# Substitutions in an antibody Fv against prefoldin subunit beta

The starting design is an antibody Fv that lies along a helical stretch of prefoldin subunit beta from Candidatus Woesearchaeota, with VH toward one end and VL toward the other. Every structure and every change in binding described here is computed, not measured.

Target sequence: MQRIQLLEQNIQAVNMQKQQFQTQLFEIDGALKEISTSPVAYKIIGGLMMATDKDTLTKELSSKKELLELRIQTLEKQEKQLKERSKKVQDDVMHKEN

Starting design: VH: QVQLQESGPGLVAPSQSLSITCTVSGFSLTSSIFNWVRQPPGKGLEWLGMISKSGVGFYNSALKSRLSISKDNSKSQVFLKMNSLHTDDTARYYCARLSAKGMDYWGQGTTLTVSS VL: DIVLTQSPASLSASVGETVTITCRASGNIDKQLAWYQQKQGKSPQLLVYYANLLDDGVPSRFSGSGSGTQYSLKINSLQPEDFGSYYCQHYFNLPMTFGGGTKLEIK

Computed backbone of the complex, before any changes:
Amino acid sequence: MQRIQLLEQNIQAVNMQKQQFQTQLFEIDGALKEISTSPVAYKIIGGLMMATDKDTLTKELSSKKELLELRIQTLEKQEKQLKERSKKVQDDVMHKEN
Amino acid sequence: QVQLQESGPGLVAPSQSLSITCTVSGFSLTSSIFNWVRQPPGKGLEWLGMISKSGVGFYNSALKSRLSISKDNSKSQVFLKMNSLHTDDTARYYCARLSAKGMDYWGQGTTLTVSS
Amino acid sequence: DIVLTQSPASLSASVGETVTITCRASGNIDKQLAWYQQKQGKSPQLLVYYANLLDDGVPSRFSGSGSGTQYSLKINSLQPEDFGSYYCQHYFNLPMTFGGGTKLEIK
Repeated sequence: MQRIQLLEQNIQAVNMQKQQFQTQLFEIDGALKEISTSPVAYKIIGGLMMATDKDTLTKELSSKKELLELRIQTLEKQEKQLKERSKKVQDDVMHKEN
Repeated sequence: QVQLQESGPGLVAPSQSLSITCTVSGFSLTSSIFNWVRQPPGKGLEWLGMISKSGVGFYNSALKSRLSISKDNSKSQVFLKMNSLHTDDTARYYCARLSAKGMDYWGQGTTLTVSS
Repeated sequence: DIVLTQSPASLSASVGETVTITCRASGNIDKQLAWYQQKQGKSPQLLVYYANLLDDGVPSRFSGSGSGTQYSLKINSLQPEDFGSYYCQHYFNLPMTFGGGTKLEIK
């Protein structure tokens, strides 16, 4: 019973982290779209707004997007493993209570 | 099955250039990020750089003036080029796939010796 | 660049002992950390990703932990095949970096 509750808490935590990364991914996709239609790009460094090269910023955001996609896939694998473990524990409890 | 295999010149003189090829089988290059990692004899692992799914290279900060990473999707090959070789570049060079699990597939590596 | 400081640099232990290897990051890497095992003359092999998830086929005597800047790999009940070198590596941002390694030797 307590093991099942801990697994469910872990599944919820993984889902919350995944949603946070998906939100970041949505923001990056929006930024990449705006760069493609804007004549100038700016970047905030240390509280200062500075002009930046569009090609450099596009490469930076594209690499962040690819790493973030990998993070989301990692959390999907973790979620799947936790759900399979929870089902196994539930099945074991049912067999013992017969 | 996914396989990565490096091939290179083995021995190169100082100041010359290195070109190493990683041949990939078992999946498309457009679906994964690929890394180059080296290991000098008796020393640790050093990340050299990566090439993104879309073909953009990113490099180790200390080496980026000498490095170029590219790929040919139609030949399933990833390339490492390094200019202005020093004896310190003597190492075993690996290619590795980056996935959701980190670097989950590694080649066997190819040894480069830089010596006159 | 994020620097990974791995300790100890070398470690001697007997079969059946429990050992812990640490990896400290110079900045937050948000669990984007992997552990690799490398046996003499072989390529590195993935053990742990996302700080605490075991790769398929890795024995359960291995466990990873940590968050933020502090991470560890624990090996319970060492087996003869566990001796070799261990590396941490982050993939939080670019450039990626490896820790300096830990050589685990039989006592």

Numbering is sequential along each chain. Binder residues are marked VH or VL, and all others belong to the target.

VH Val56 and VH Phe58 cover Lys59, while VH Ile33 and VH Lys53 meet Glu66, the lysine also forming a salt bridge with Glu69. CDR-H3 runs from Leu70 to Lys77, and VL contacts Leu67, Arg71, Thr74, Leu75 and Gln78. Each mutant is compared with the working design, the best one up to that point.

## VL Gln32 to isoleucine, VL Tyr50 to leucine

Isoleucine in place of VL Gln32, with leucine in place of VL Tyr50, is predicted to destabilize the complex. The original glutamine rests against Arg71, and the tyrosine against Thr74 and Leu75. Both replacements lack polar groups, but the mutant cannot be placed reliably, so neither can be singled out.

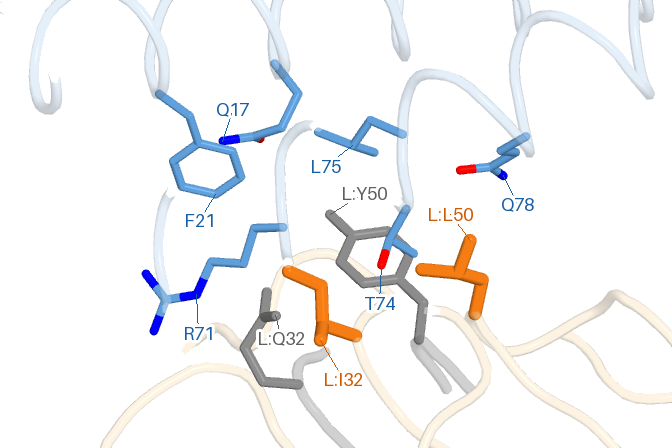
VL Ile32 and VL Leu50 near Arg71, Thr74 and Leu75, with old side chains gray, new ones orange and target residues blue. Dashes in these pictures mark polar contacts in a single prediction; the text counts only contacts that most of the models share.

## VH Lys53 to histidine, VL Gln32 to aspartate

A large predicted loss follows from histidine in place of VH Lys53 and aspartate in place of VL Gln32. Histidine is shorter than lysine and mostly uncharged, so it probably cannot keep the Glu69 salt bridge. Aspartate might seem a natural partner for Arg71, but no dependable binding mode emerges to show what either does.

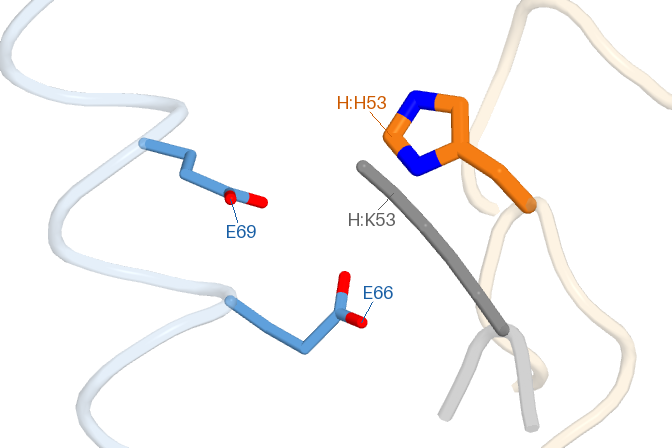
Histidine in place of VH Lys53, beside Glu66 and Glu69.

## VH Val56 to isoleucine

Isoleucine in place of VH Val56 is predicted to stabilize the complex, and this mutant becomes the working design. Both side chains lie against Lys59, and the extra carbon may cover more of that lysine's hydrocarbon stem. Nearby, VH Gly57 gains a backbone hydrogen bond to Lys59 and VH Ser52 meets Glu66, although VH Lys53 loses its backbone hydrogen bond to Glu66.

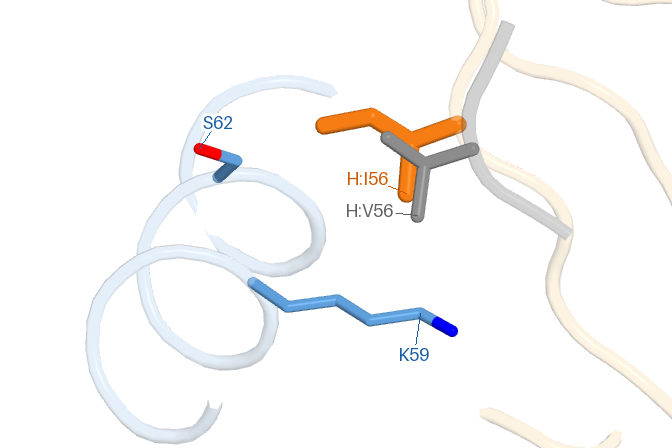
Isoleucine in place of VH Val56, with Lys59 and Ser62.

## VH Ser54 to alanine

With alanine in place of VH Ser54, predicted binding is essentially unchanged, and the serine stays. Either residue only grazes Glu66, so the hydroxyl seems to contribute little.

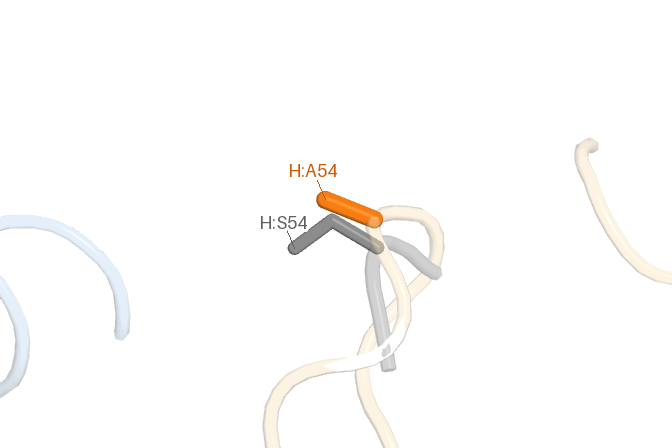
Alanine in place of VH Ser54, with no target residue near enough to draw.

## VH Ser52 to histidine, VL Leu54 to isoleucine

Histidine in place of VH Ser52, together with isoleucine in place of VL Leu54, is predicted to destabilize the complex severely. The serine sits against Glu66, whereas the leucine hardly reaches Gln81. Crowding by the histidine ring is the likelier cause, though the substitutions come together and the mutant's placement is uncertain.

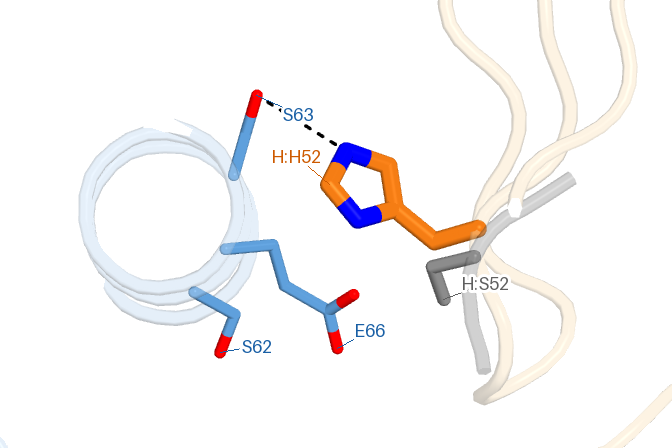
Histidine in place of VH Ser52, near Ser62, Ser63 and Glu66.

## VL Phe92 to tyrosine, VL Leu94 to lysine

Tyrosine in place of VL Phe92 and lysine in place of VL Leu94 give no clear predicted change, and neither is kept. The tyrosine retains the backbone hydrogen bond to Arg71 and adds packing there. The lysine trades contact with Leu67 for a hydrogen bond to Ser63, while VL Met96 moves against Leu67. In VH, one backbone hydrogen bond returns, but another goes, along with some packing on Glu66. These exchanges may roughly cancel.

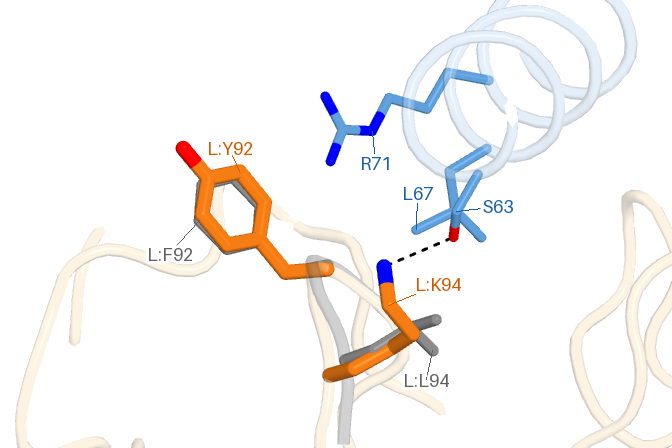
VL Tyr92 and VL Lys94, shown with Ser63, Leu67 and Arg71.

## VH Ser99 to threonine, VL Gln32 to arginine

Predicted stability holds level with threonine in place of VH Ser99 and arginine in place of VL Gln32, so the working design stands. Threonine, like serine, just brushes Leu70. Arginine keeps the packing on Arg71 but brings two positive charges together. A new salt bridge from VH Lys53 to Glu66, among other shifts, may offset that repulsion.

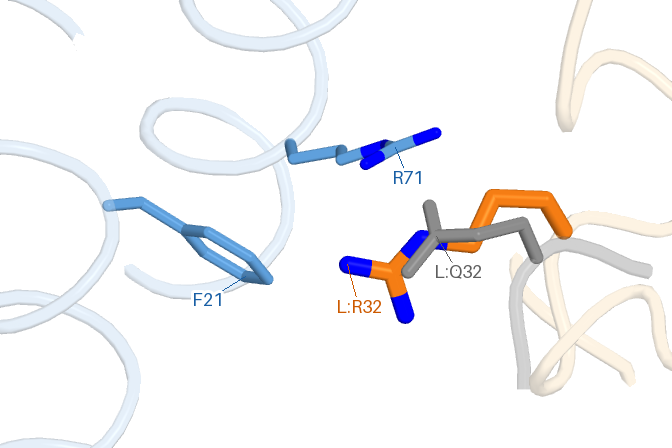
Arginine in place of VL Gln32, with Phe21 and Arg71.

## VH Ile33 to tyrosine

Tyrosine in place of VH Ile33 brings a large predicted loss. The isoleucine fits against Glu66, and the mutant has no convincing bound arrangement. A long, rigid aromatic side chain probably needs more room than this spot offers.

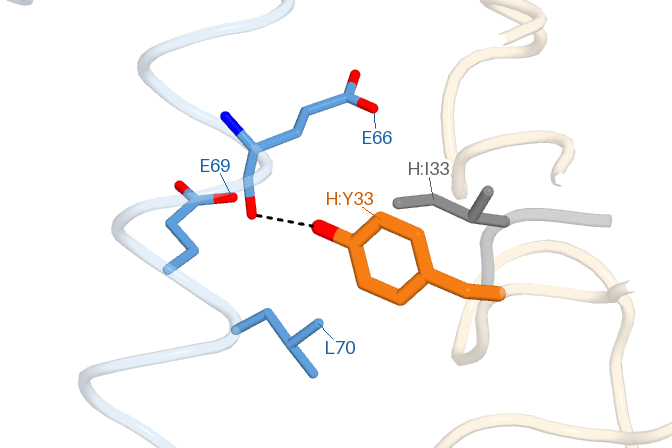
Tyrosine in place of VH Ile33, near Glu66, Glu69 and Leu70.

## VH Ser99 to isoleucine, VL Leu53 to isoleucine

Putting isoleucine in place of both VH Ser99 and VL Leu53 is predicted to destabilize the complex. The VH position still scarcely meets Leu70, and the VL position still rests on Gln78. The contacts leave this loss unexplained.

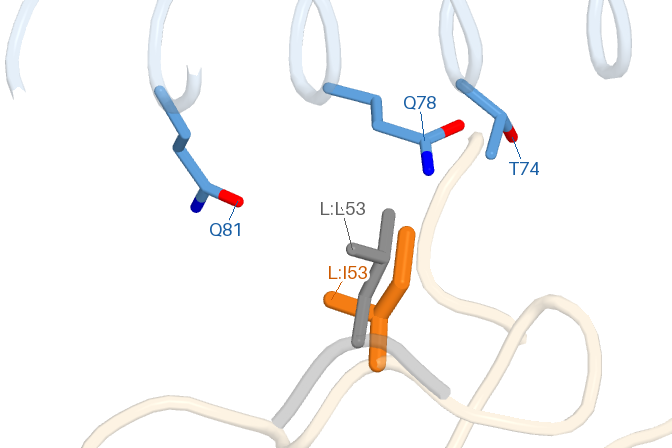
Isoleucine in place of VL Leu53, with Thr74, Gln78 and Gln81.

## VL Tyr50 to threonine

Threonine in place of VL Tyr50 is neutral in the prediction and is not adopted. In the working design, the tyrosine hydrogen-bonds to Gln17 and lies across Thr74, Leu75 and Gln78. Threonine reaches only Thr74, and VH Ala100 also loses contact with Lys77. The ring apparently matters less than its contacts suggest.

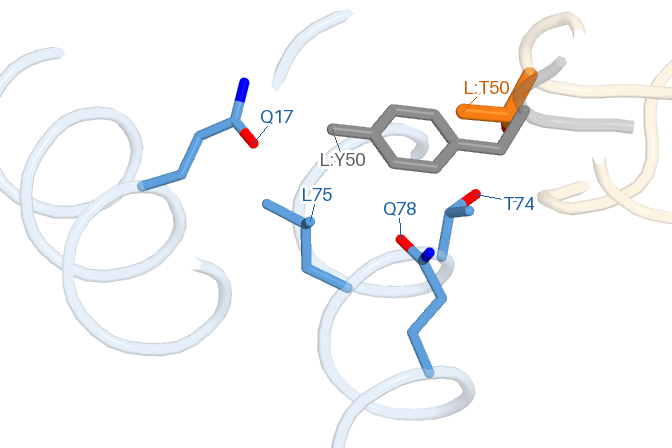
Threonine in place of VL Tyr50, with Gln17, Thr74, Leu75 and Gln78.

## VL Leu53 to glutamine

Glutamine in place of VL Leu53 leaves predicted binding about where it was, so leucine remains. Both pack against Gln78, which suggests that this contact does not require a hydrophobic side chain.

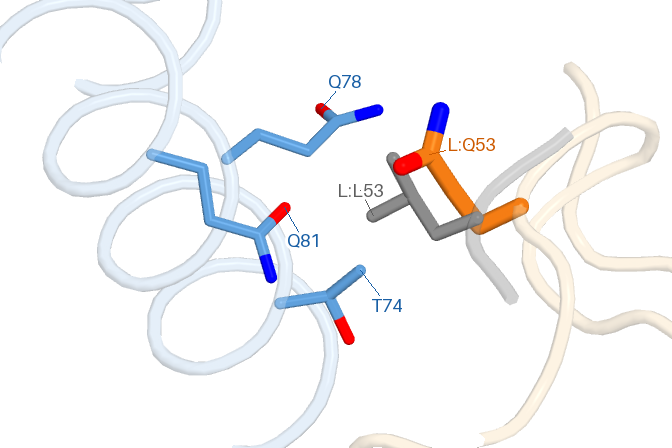
Glutamine in place of VL Leu53, near Thr74, Gln78 and Gln81.

## VH Ser52 to arginine

Arginine in place of VH Ser52 is predicted to destabilize the complex sharply. A positive charge beside Glu66 looks attractive, yet the mutant has no reliable placement. As with the histidine mutant, the simplest inference is that a large side chain does not fit here.

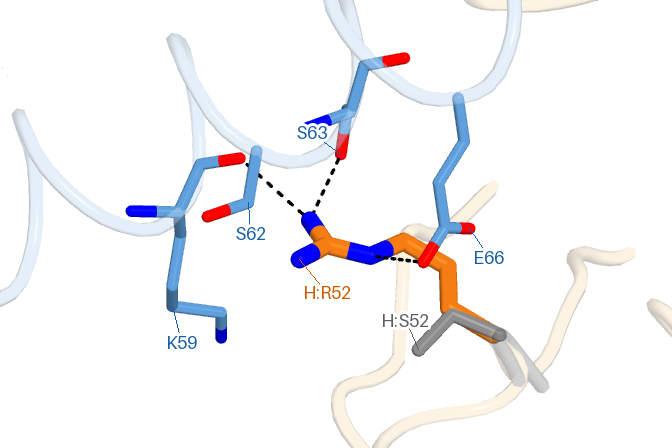
Arginine in place of VH Ser52, with Lys59, Ser62, Ser63 and Glu66.

## VH Phe58 to tyrosine, VL Leu53 to methionine

Tyrosine in place of VH Phe58, paired with methionine in place of VL Leu53, gives a predicted gain, and both enter the working design. Tyrosine preserves the ring's packing on Lys59 and Ser63 while adding hydrogen bonding to the target backbone there. The longer, flexible methionine reaches Lys77 as well as Gln78. Either or both could account for the gain.

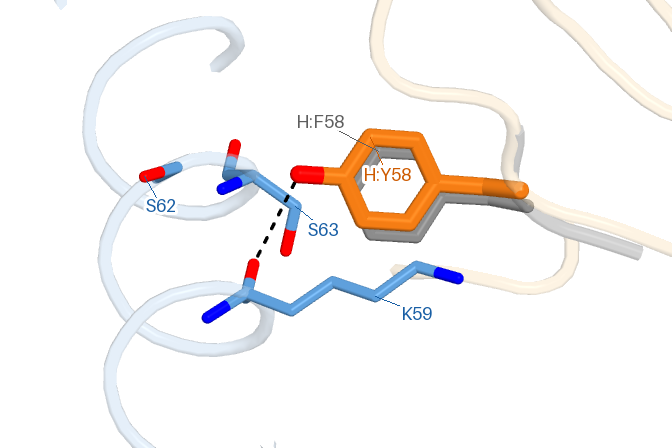
Tyrosine in place of VH Phe58, beside Lys59, Ser62 and Ser63.

## VL Asn52 to valine

No appreciable change is predicted for valine in place of VL Asn52, and it is set aside. Both residues sit at the fringe of the interface near Gln78. VL Met53 loses its Lys77 contact at no evident cost, hinting that this contact is minor.

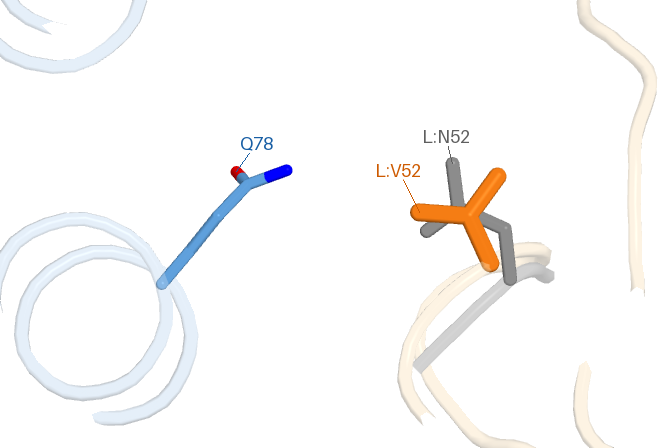
Valine in place of VL Asn52, near Gln78.

## VL Tyr50 to asparagine

Asparagine in place of VL Tyr50 yields neither a predicted gain nor a loss, so tyrosine is retained. The Gln17 hydrogen bond and Leu75 packing disappear, leaving Thr74. Meanwhile, Arg71 exchanges its contacts with VL Phe92 for a salt bridge and packing with VL Asp30, which may compensate.

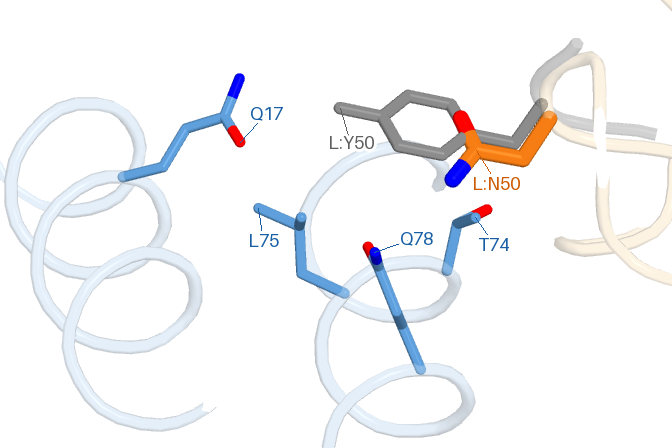
Asparagine in place of VL Tyr50, with Gln17, Thr74, Leu75 and Gln78.

## VH Lys53 to serine, VH Ser99 to glutamate

Serine in place of VH Lys53 and glutamate in place of VH Ser99 together produce a predicted loss. The new serine hydrogen-bonds to Glu66, but the Glu69 salt bridge is gone, and VH Ile33 no longer packs on Glu66. The glutamate only skims Leu70 and Gln73. Shifting charge toward negative near an acidic patch is a plausible cause, though neither substitution is isolated.

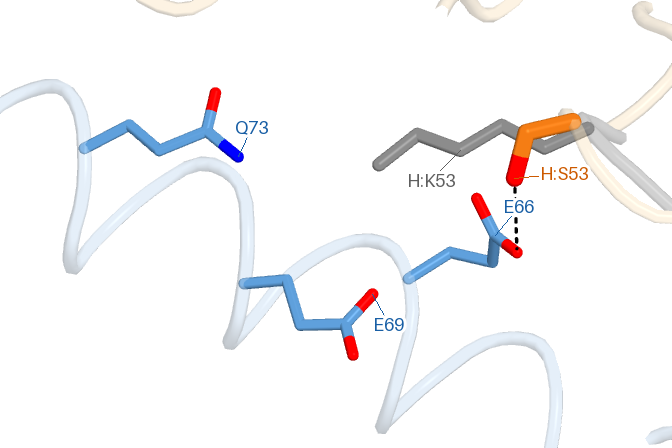
Serine in place of VH Lys53, with Glu66, Glu69 and Gln73.

## VH Ser52 to alanine

Alanine in place of VH Ser52 makes little predicted difference and is not carried forward. It packs on Glu66 as serine does, and VH Lys53 regains its backbone hydrogen bond to that residue. Small size appears to matter more here than the hydroxyl.

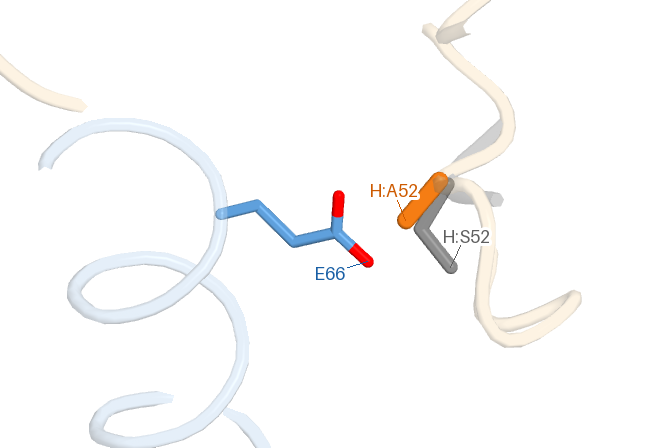
Alanine in place of VH Ser52, beside Glu66.

## The final design and what the target wants

The best design carries VH Ile56, VH Tyr58 and VL Met53. It shows a large predicted gain over the start, with moderate confidence in the modelled interface.

Final design: VH: QVQLQESGPGLVAPSQSLSITCTVSGFSLTSSIFNWVRQPPGKGLEWLGMISKSGIGYYNSALKSRLSISKDNSKSQVFLKMNSLHTDDTARYYCARLSAKGMDYWGQGTTLTVSS VL: DIVLTQSPASLSASVGETVTITCRASGNIDKQLAWYQQKQGKSPQLLVYYANMLDDGVPSRFSGSGSGTQYSLKINSLQPEDFGSYYCQHYFNLPMTFGGGTKLEIK

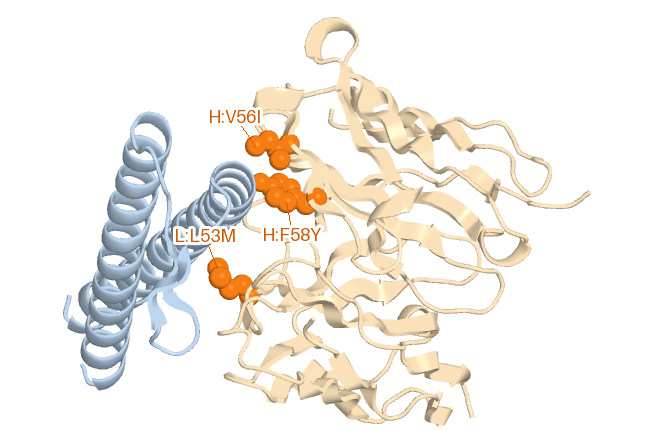
The whole final complex, with the target pale blue, the binder pale orange and side chains that differ from the start as orange spheres.

The predictions favor modest extensions of existing contacts. Around Lys59 and Ser63, that means isoleucine at VH 56 and an aromatic ring at VH 58. Tyrosine there is supported only in combination with methionine at VL 53.

At Glu66 and Glu69, they favor a small residue at VH 52, isoleucine over tyrosine at VH 33, and probably lysine at VH 53, since both mutants that replace it fare worse. VH Leu98, VH Ala100 and VH Lys101 carry the interface from Leu70 to Lys77, though their preferences are untested.

VL looks more tolerant, accepting smaller polar residues at position 50 and glutamine at 53 without a predicted benefit. The main things to avoid are bulk at VH 33 or VH 52, even with a complementary charge at the latter, and, more tentatively, losing the positive charge that faces Glu69.